Mutating a nanobody against an Arthrobacter GIY-YIG protein

The target is a GIY-YIG domain-containing protein from Arthrobacter sp. SW1.

Target sequence: MPFAYMLRCSDGSYYVGSTQNLEIRLAQHQTGEGAAYTRRRRPVELVWFEEYARVDEAFAREKQVQGWSRAKREALIAGRYADLPRLSANRGSHGRQ

Starting nanobody, numbered sequentially along the chain like the target: QVQLVESGGGLVQPGGSLRLSCAASGIISRILIAGWYRQAPGKQRELVARSPLYGSTKYADSVKGRFTISRDNDKSTVYLQMNSLKPEDTAVYYCNIFVQRRDDFRTENSWGQGTQVTVSS

Structure prediction before any mutation:
């Protein structure tokens, strides 16, 4: 099952990724077997995730959110921007699909 | 770790209703994904309802419009309201939750022990 997700790292920074197995991927991040970025910034907290039917959809969302400002990512966590395809298309997303 | 207590099963006539509850206890920050599964004798366990914290709730086609999953995050409890019950709904019902722990943010997938639902004349 494809997911896009966001972690809050121990230094307060965010990491955005996508995966086909959220449970396994989160465990990898916490054990230091995930990305180099999160390995040095453990523990990490899952603060947002969303399920997609297809891998390319989850990946596209990952790239979209990676292009967002911190303020916009925090609004996503709070649910204030849960339906932002129009707003996200106009900000920082170059060559998105 | 995380413990689940299921309740609300039993014997009911066709057309009746039951409400299943699944109370989670332990060091839980929140329930990330809540689900109900069922297994009839001689069959594989099947998804009934799944409710992620973010995104749309999904139901098996055979229960759409009759069953409703809900949750009370403050009580760490998940519910399944089952209306218009049919003999085909007879099964052991299992709660499944994917939780994030409060102390270390590790995630855990937990299953209940199951509660019997029997729909019979």
């Amino acid at each position: 099952m494809p997911f896009a997700y966001m972690l809050r790292c121990s230094d307060g920074s965010y990491y955005v990724g996508s995966t086909q197995n959220l449970e396994i991927r989160l465990a990898q991040h916490q054990t230091g077997e995930g990305a180099a970025y999160t390995r040095r910034r453990r523990p990490v907290e899952l603060v947002w995730f969303e399920e997609y039917a297809r891998v390319d959809e989850a990946f596209a969302r990952e790239k979209q959110v990676q292009g967002w400002s911190r303020a916009k990512r925090e609004a996503l966590i709070a649910g204030r921007y849960a339906d932002l395809p129009r707003l996200s298309a106009n900000r920082g997303s170059h060559g998105r699909q | 770790q995380v413990q689940l207590v299921e309740s609300g099963g039993g014997l009911v006539q066709p057309g009746g209703s039951l409400r299943l509850s699944c109370a989670a206890s332990g060091i839980i920050s929140r329930i990330l994904i809540a689900g109900w599964y069922r297994q009839a004798p001689g069959k594989q366990r099947e998804l009934v309802a799944r409710s992620p914290l973010y995104g749309s709730t999904k139901y098996a086609d055979s229960v759409k419009g009759r069953f409703t999953i809900s949750r009370d995050n403050d009580k760490s409890t998940v519910y399944l309201q089952m209306n218009s019950l049919k003999p085909e709904d007879t099964a052991v019902y299992y709660c499944n939750i994917f939780v994030q722990r409060r102390d270390d943010f590790r995630t855990e997938n937990s299953w209940g022990q199951g509660t019997q639902v029997t729909v019979s004349s």

Every structure and outcome here comes from computation, and none from an experiment.

Q: Is the F105S variant predicted to bind the target worse than the starting design?

A: Yes, far worse. The binder's Phe105, in CDR3, lies against the target's Pro43, Val44 and Glu45, where a loop runs into a strand, and its backbone hydrogen-bonds to Gln30. The serine design cannot be placed reliably on the target. Serine has the same backbone groups, so the likely loss is the ring's broad nonpolar surface. The starting design remains the incumbent, the best so far.

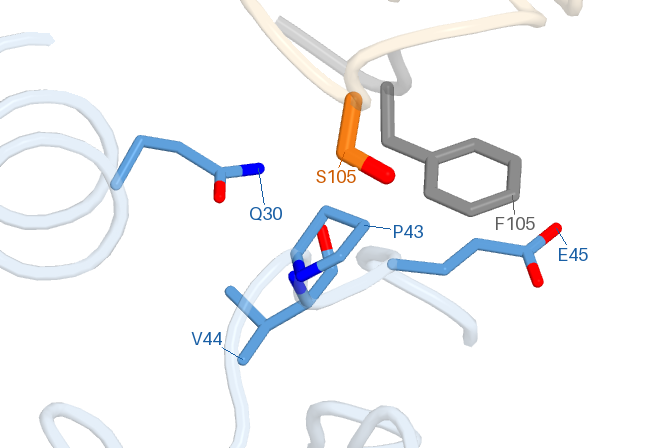
F105S overlaid on the earlier pose near the target's Gln30, Pro43, Val44 and Glu45, with the old side chain gray, the new one orange and target residues blue. In every panel, a dashed line is a polar contact in that particular model; a bond that most other predictions lack is treated as absent in the text.

Q: If L32F, L53P and T107V were made together, would predicted binding suffer?

A: Yes, badly. In the incumbent, Leu32 of CDR1 rests on the target's Leu46 and Phe49, Leu53 of CDR2 also meets Phe49, and Thr107 of CDR3 touches the target's Leu26. No dependable binding arrangement emerges for the mutant. A bulkier ring could crowd position 32 and proline could distort CDR2, but the effects cannot be separated.

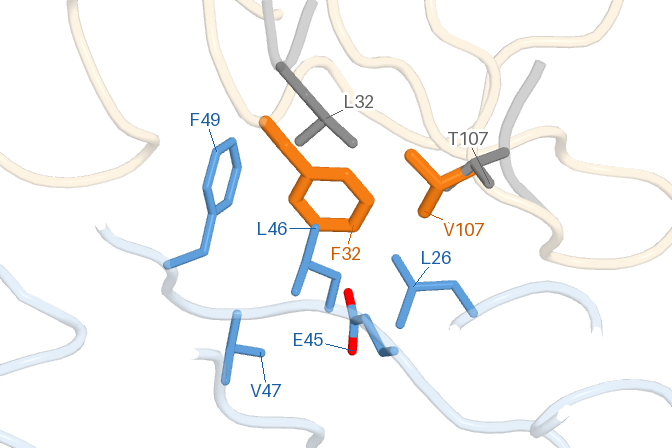
L32F and T107V with the target's Leu26, Leu46 and Phe49.

Q: Does the design with L32R, Y54D and R106K represent a predicted improvement in binding?

A: No, a large regression, with no clear docking position. The binder's Tyr54, in CDR2, normally lies against the target's Trp48 and Phe49 and hydrogen-bonds to the backbones of Val47 and Ile77. Aspartate lacks its ring and reach, while arginine at 32 brings charge to a greasy patch. Either seems a likelier culprit than the conservative swap at the binder's Arg106, which only grazes the target's Gln30.

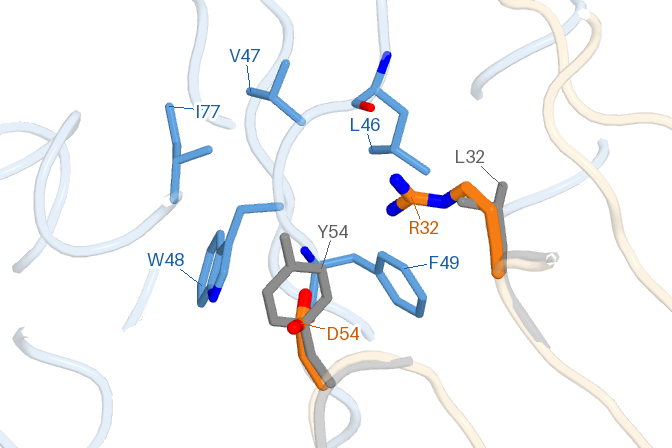
Y54D and L32R overlaid on the earlier pose, with the target's Leu46, Val47, Trp48, Phe49 and Ile77.

Q: Is predicted binding lower or higher after R101N?

A: Higher, and this design becomes the incumbent. Neither arginine nor asparagine at this CDR3 position holds a lasting contact with the target. The difference appears next door, where the binder's Gln100, already hydrogen-bonded to the backbone of the target's Leu46, now also nestles against that residue. The shorter, neutral side chain may let the loop settle closer.

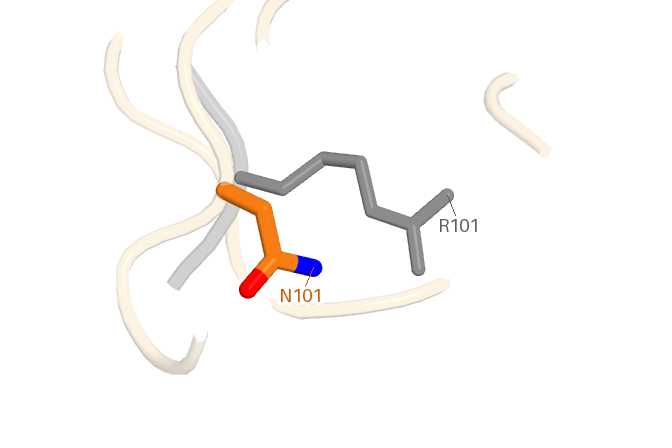
R101N, with no target residue near enough to be drawn.

Q: Predicted to be weaker or stronger: the binder with F98L?

A: Much weaker. Phe98 in CDR3 spans Leu22, Glu23 and Leu26 on a target helix, whereas leucine reaches only Glu23. The damage spreads: the binder's Gln100 loses both its hydrogen bond and its packing with the target's Leu46, and Tyr54 loses its bond to the target's Ile77. The ring probably helps seat the whole nanobody, a job that a smaller hydrophobic group does poorly.

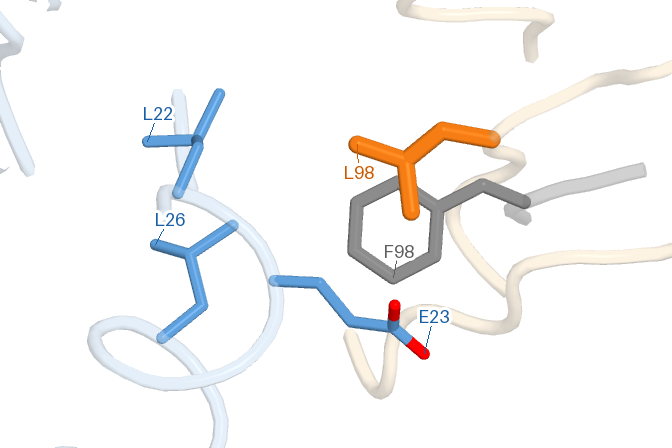
F98L beside the target's Leu22, Glu23 and Leu26.

Q: Is the D104E variant expected to bind the target worse?

A: Yes, far worse. Asp104 in CDR3 only brushes the target's Gln30 and Pro43. The longer glutamate leans on Pro43, and the binder's Asn109 gains contact with the target's Glu23, but Tyr54 loses its hydrogen bond to the target's Ile77. The extra carbon may shift how the binder sits, so added contacts need not mean a better fit.

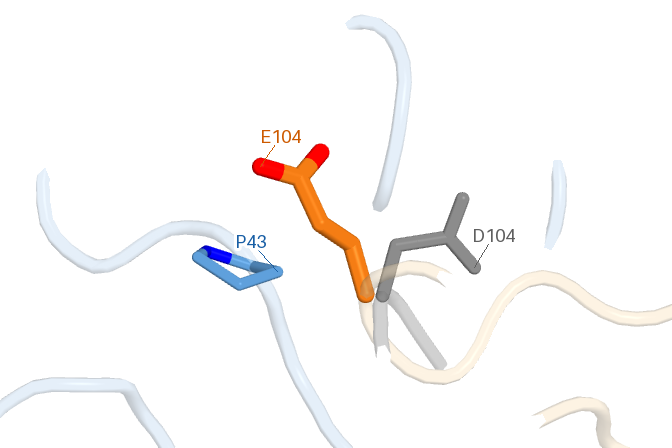
D104E next to the target's Pro43.

Q: If I33L were made, would modelled binding suffer?

A: Yes, severely. Ile33 in CDR1 presses against the target's Phe49, and leucine keeps no consistent contact with the target. The two side chains have identical atoms, but isoleucine branches nearer the backbone. That shape appears to be what puts nonpolar surface against the ring.

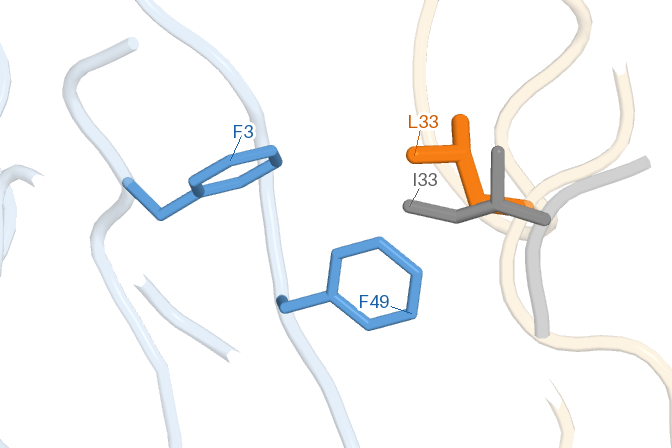
I33L with the target's Phe3 and Phe49.

Q: Does the L53D variant represent a predicted improvement in binding?

A: Yes, an improvement, and it joins R101N in the incumbent. Aspartate at this CDR2 position lies against the target's Phe49 just as leucine did, and the neighboring Tyr54 now also packs with the target's Ile77. A charged group is an unexpected partner for an aromatic ring. Perhaps the position is exposed enough to keep it hydrated while Tyr54 finds a better seat.

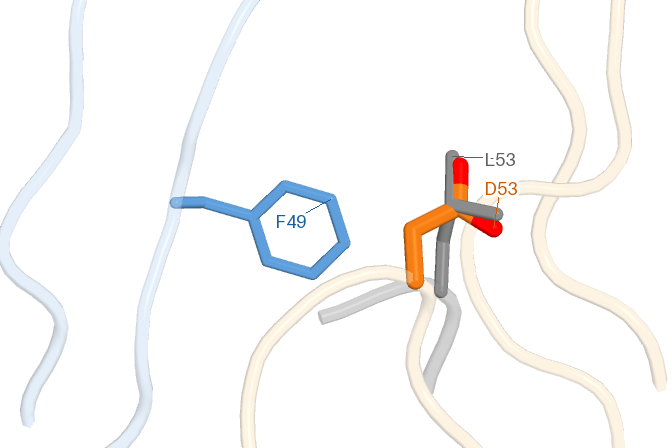
L53D beside the target's Phe49.

Q: Is predicted binding lower or higher after Y54S, F105L and T107L?

A: Far lower, and the binder's placement becomes uncertain. This design removes both the Tyr54 ring from the target's Trp48, Phe49 and Ile77 and the Phe105 ring from its Pro43, Val44 and Glu45. It also enlarges the binder residue facing the target's Leu26. Losing the aromatics is a plausible cause, though no single mutation can be blamed.

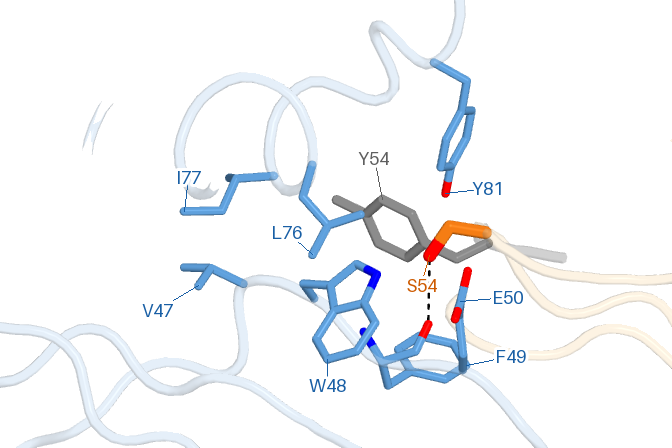
Y54S with the target's Val47, Trp48, Phe49 and Ile77.

Q: Predicted to be weaker or stronger: the binder with L32V?

A: Much weaker, with no trustworthy model of the complex. This time the mutation at position 32 stands alone, so it shows that the binder's Leu32 matters in its own right. Valine is still hydrophobic but is a carbon shorter, and probably cannot bridge the target's Leu46 and Phe49 as leucine does.

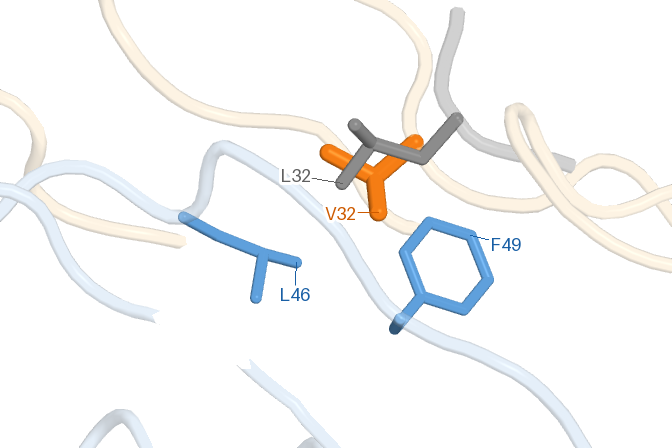
L32V with the target's Leu46 and Phe49.

Q: Is the variant with R30W, L32S and I33V predicted to bind worse?

A: Yes, far worse, and it finds no convincing position on the target. All of these mutations fall in CDR1. Arg30, only lightly touching the target's Leu46 and Val47 in the incumbent, becomes a bulky tryptophan, while both Leu32 and Ile33 shrink. Given how those two fared when changed singly, thinner coverage of the target's Phe49 may be explanation enough.

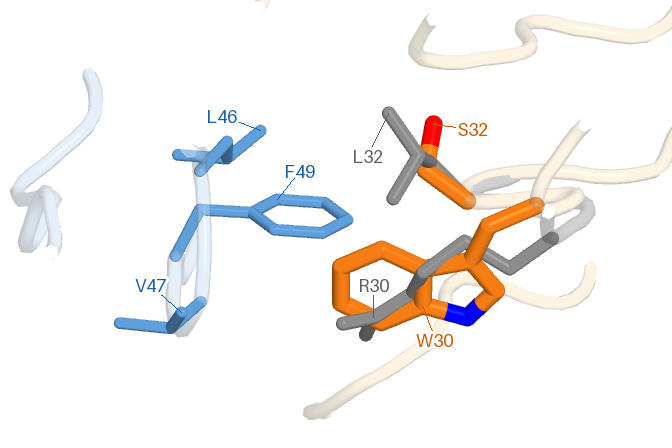
R30W and L32S overlaid on the earlier pose, with the target's Leu46, Val47 and Phe49.

Q: If L32I, K58Y and D104N were made, would predicted binding suffer?

A: Yes, heavily, and the binding geometry is left unresolved. Isoleucine reshapes the side chain facing the target's Leu46 and Phe49. Tyrosine cannot keep the salt bridge that Lys58, in CDR2, forms with the target's Glu51. Asparagine removes the charge from the binder's Asp104, at the fringe of the interface. Any of these could contribute.

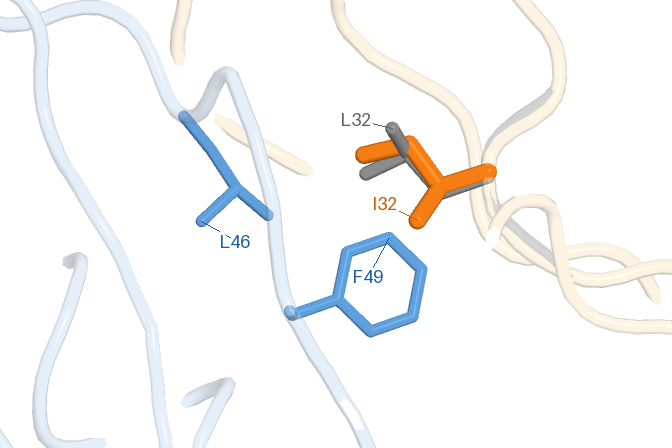
L32I overlaid on the earlier pose, with the target's Leu46 and Phe49.

Q: Does the Y54T variant represent a predicted improvement in binding?

A: No, a large regression. Threonine makes a hydrogen bond to the backbone of the target's Phe49, and the binder's Pro52 comes into contact with that same residue. Gone, however, are tyrosine's bonds to the target's Val47 and Ile77 and its packing with Trp48, Phe49 and Ile77. A hydroxyl alone seems insufficient without the ring that fills this space and carries it outward.

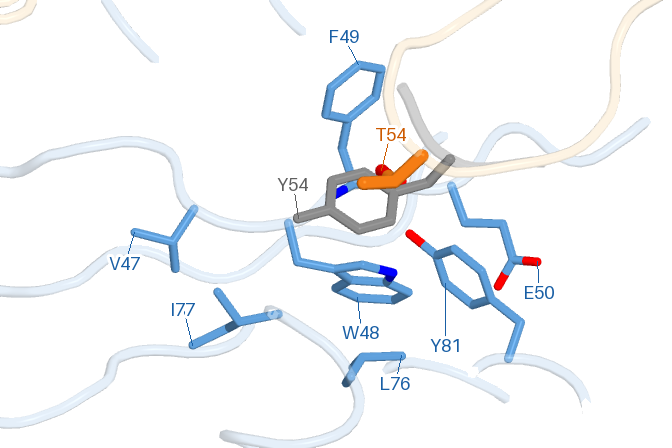
Y54T among the target's Val47, Trp48, Phe49 and Ile77.

Q: Is predicted binding lower or higher after N109L?

A: Neither; it is essentially the same, and the incumbent keeps Asn109. This CDR3 residue just skims the target's Glu23. With leucine, the binder's backbone hydrogen-bonds to Glu23, but brings no evident benefit. The position seems peripheral enough to accept either of these side chains.

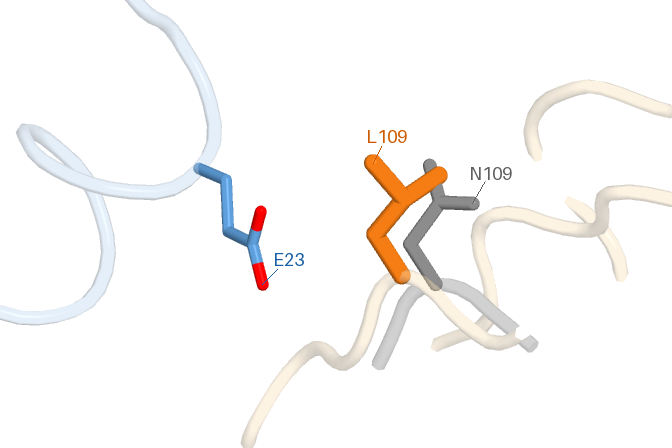
N109L near the target's Glu23.

Q: Predicted to be weaker or stronger: the binder with R50Q, V99A and D103G?

A: Stronger, and all three mutations enter the incumbent. Arg50 in CDR2 gives up its salt bridge to the target's Glu51, which glutamine hardly reaches, although the binder's Lys58 still pairs with it. Positions 99 and 103 in CDR3 have no stable target contact before or after. The contacts do not explain the gain. Smaller residues might ease the loop's conformation, but no mutation can be credited individually.

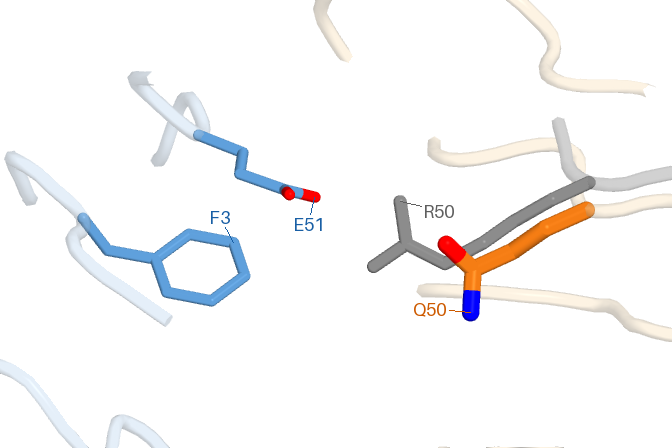
R50Q with the target's Phe3 and Glu51.

Q: On this updated incumbent, is the D104E variant predicted to bind worse?

A: Yes, far worse again. The binder's Asp104 still makes only glancing contact with the target's Gln30 and Pro43, yet with glutamate the complex now cannot be modelled with confidence. The same result in two backgrounds suggests that aspartate's short side chain matters, perhaps in shaping the loop beside Phe105.

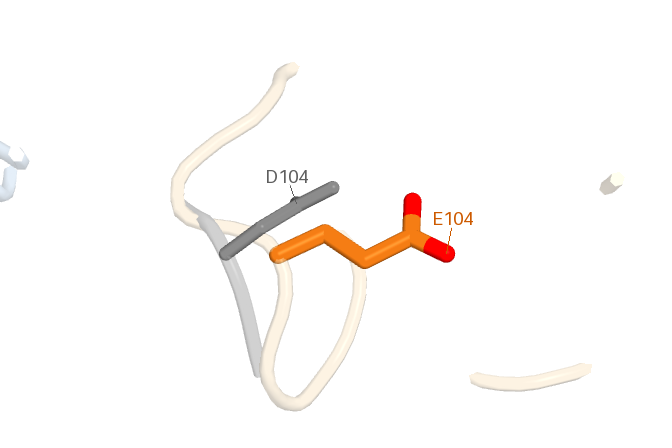
D104E overlaid on the earlier pose, with no target residue near enough to be drawn.

Q: If G55R, Q100R and N109Y were made, would predicted binding suffer?

A: Yes, greatly, with no reliable placement on the target. Gly55 in CDR2 and Asn109 in CDR3, which sit at the margins near the target's Glu50 and Glu23 respectively, both become much bulkier. Arginine also replaces the binder's Gln100, which packs with the target's Leu46 and hydrogen-bonds to its backbone. Disturbing that close fit is a reasonable suspect, but it is not tested alone.

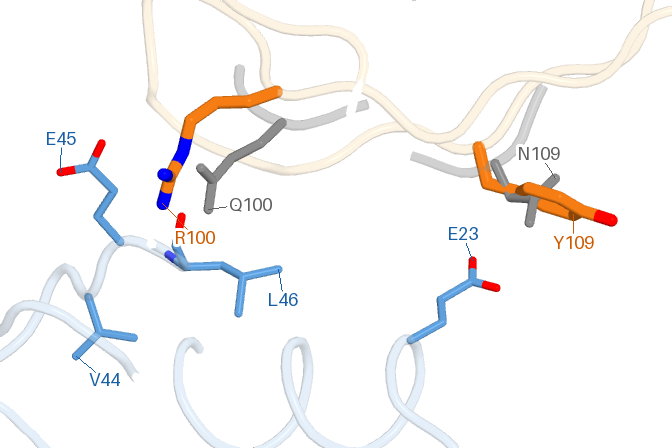
N109Y and Q100R overlaid on the earlier pose, with the target's Glu23, Val44, Glu45 and Leu46.

The best design overall carries R50Q, L53D, V99A, R101N and D103G. It is predicted to bind far better than the start, and its interface is modelled with confidence.

Final sequence: QVQLVESGGGLVQPGGSLRLSCAASGIISRILIAGWYRQAPGKQRELVAQSPDYGSTKYADSVKGRFTISRDNDKSTVYLQMNSLKPEDTAVYYCNIFAQNRGDFRTENSWGQGTQVTVSS

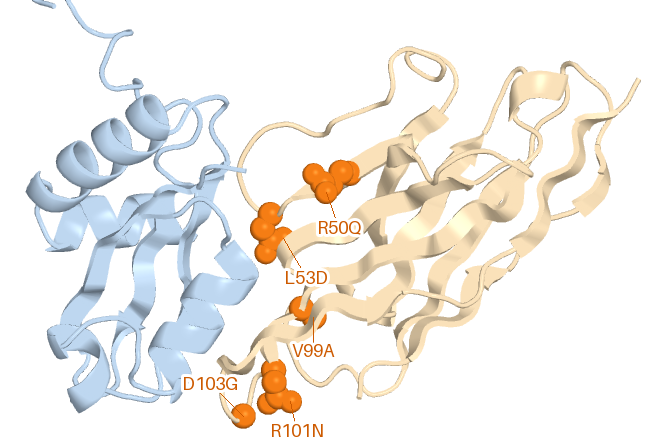
The whole final complex, with the target pale blue, the binder pale orange and the side chains that differ from the start as orange spheres.

The predictions favor a binder that covers the target's strand from Glu45 to Glu51 and holds the surfaces beside it with aromatic rings. That means Tyr54 against the target's Trp48 and Phe49, hydrogen-bonding to the backbones of Val47 and Ile77; Phe98 across the helix at Leu22, Glu23 and Leu26; and Phe105 over Pro43, Val44 and Glu45. Around the target's Leu46 and Phe49, they favor the particular shapes of the binder's Leu32 and Ile33.

The favored design also has Arg30 and Gln100 hydrogen-bonded to the backbone of the target's Leu46, and Lys58 paired with its Glu51, though none of these is tested singly. Its gains come from outside the hydrophobic anchors: aspartate at binder position 53, asparagine at 101, and the combined changes at 50, 99 and 103. The predictions argue against shrinking the aromatic anchors, lengthening Asp104 to glutamate, or assuming that one hydrophobic side chain can stand in for another.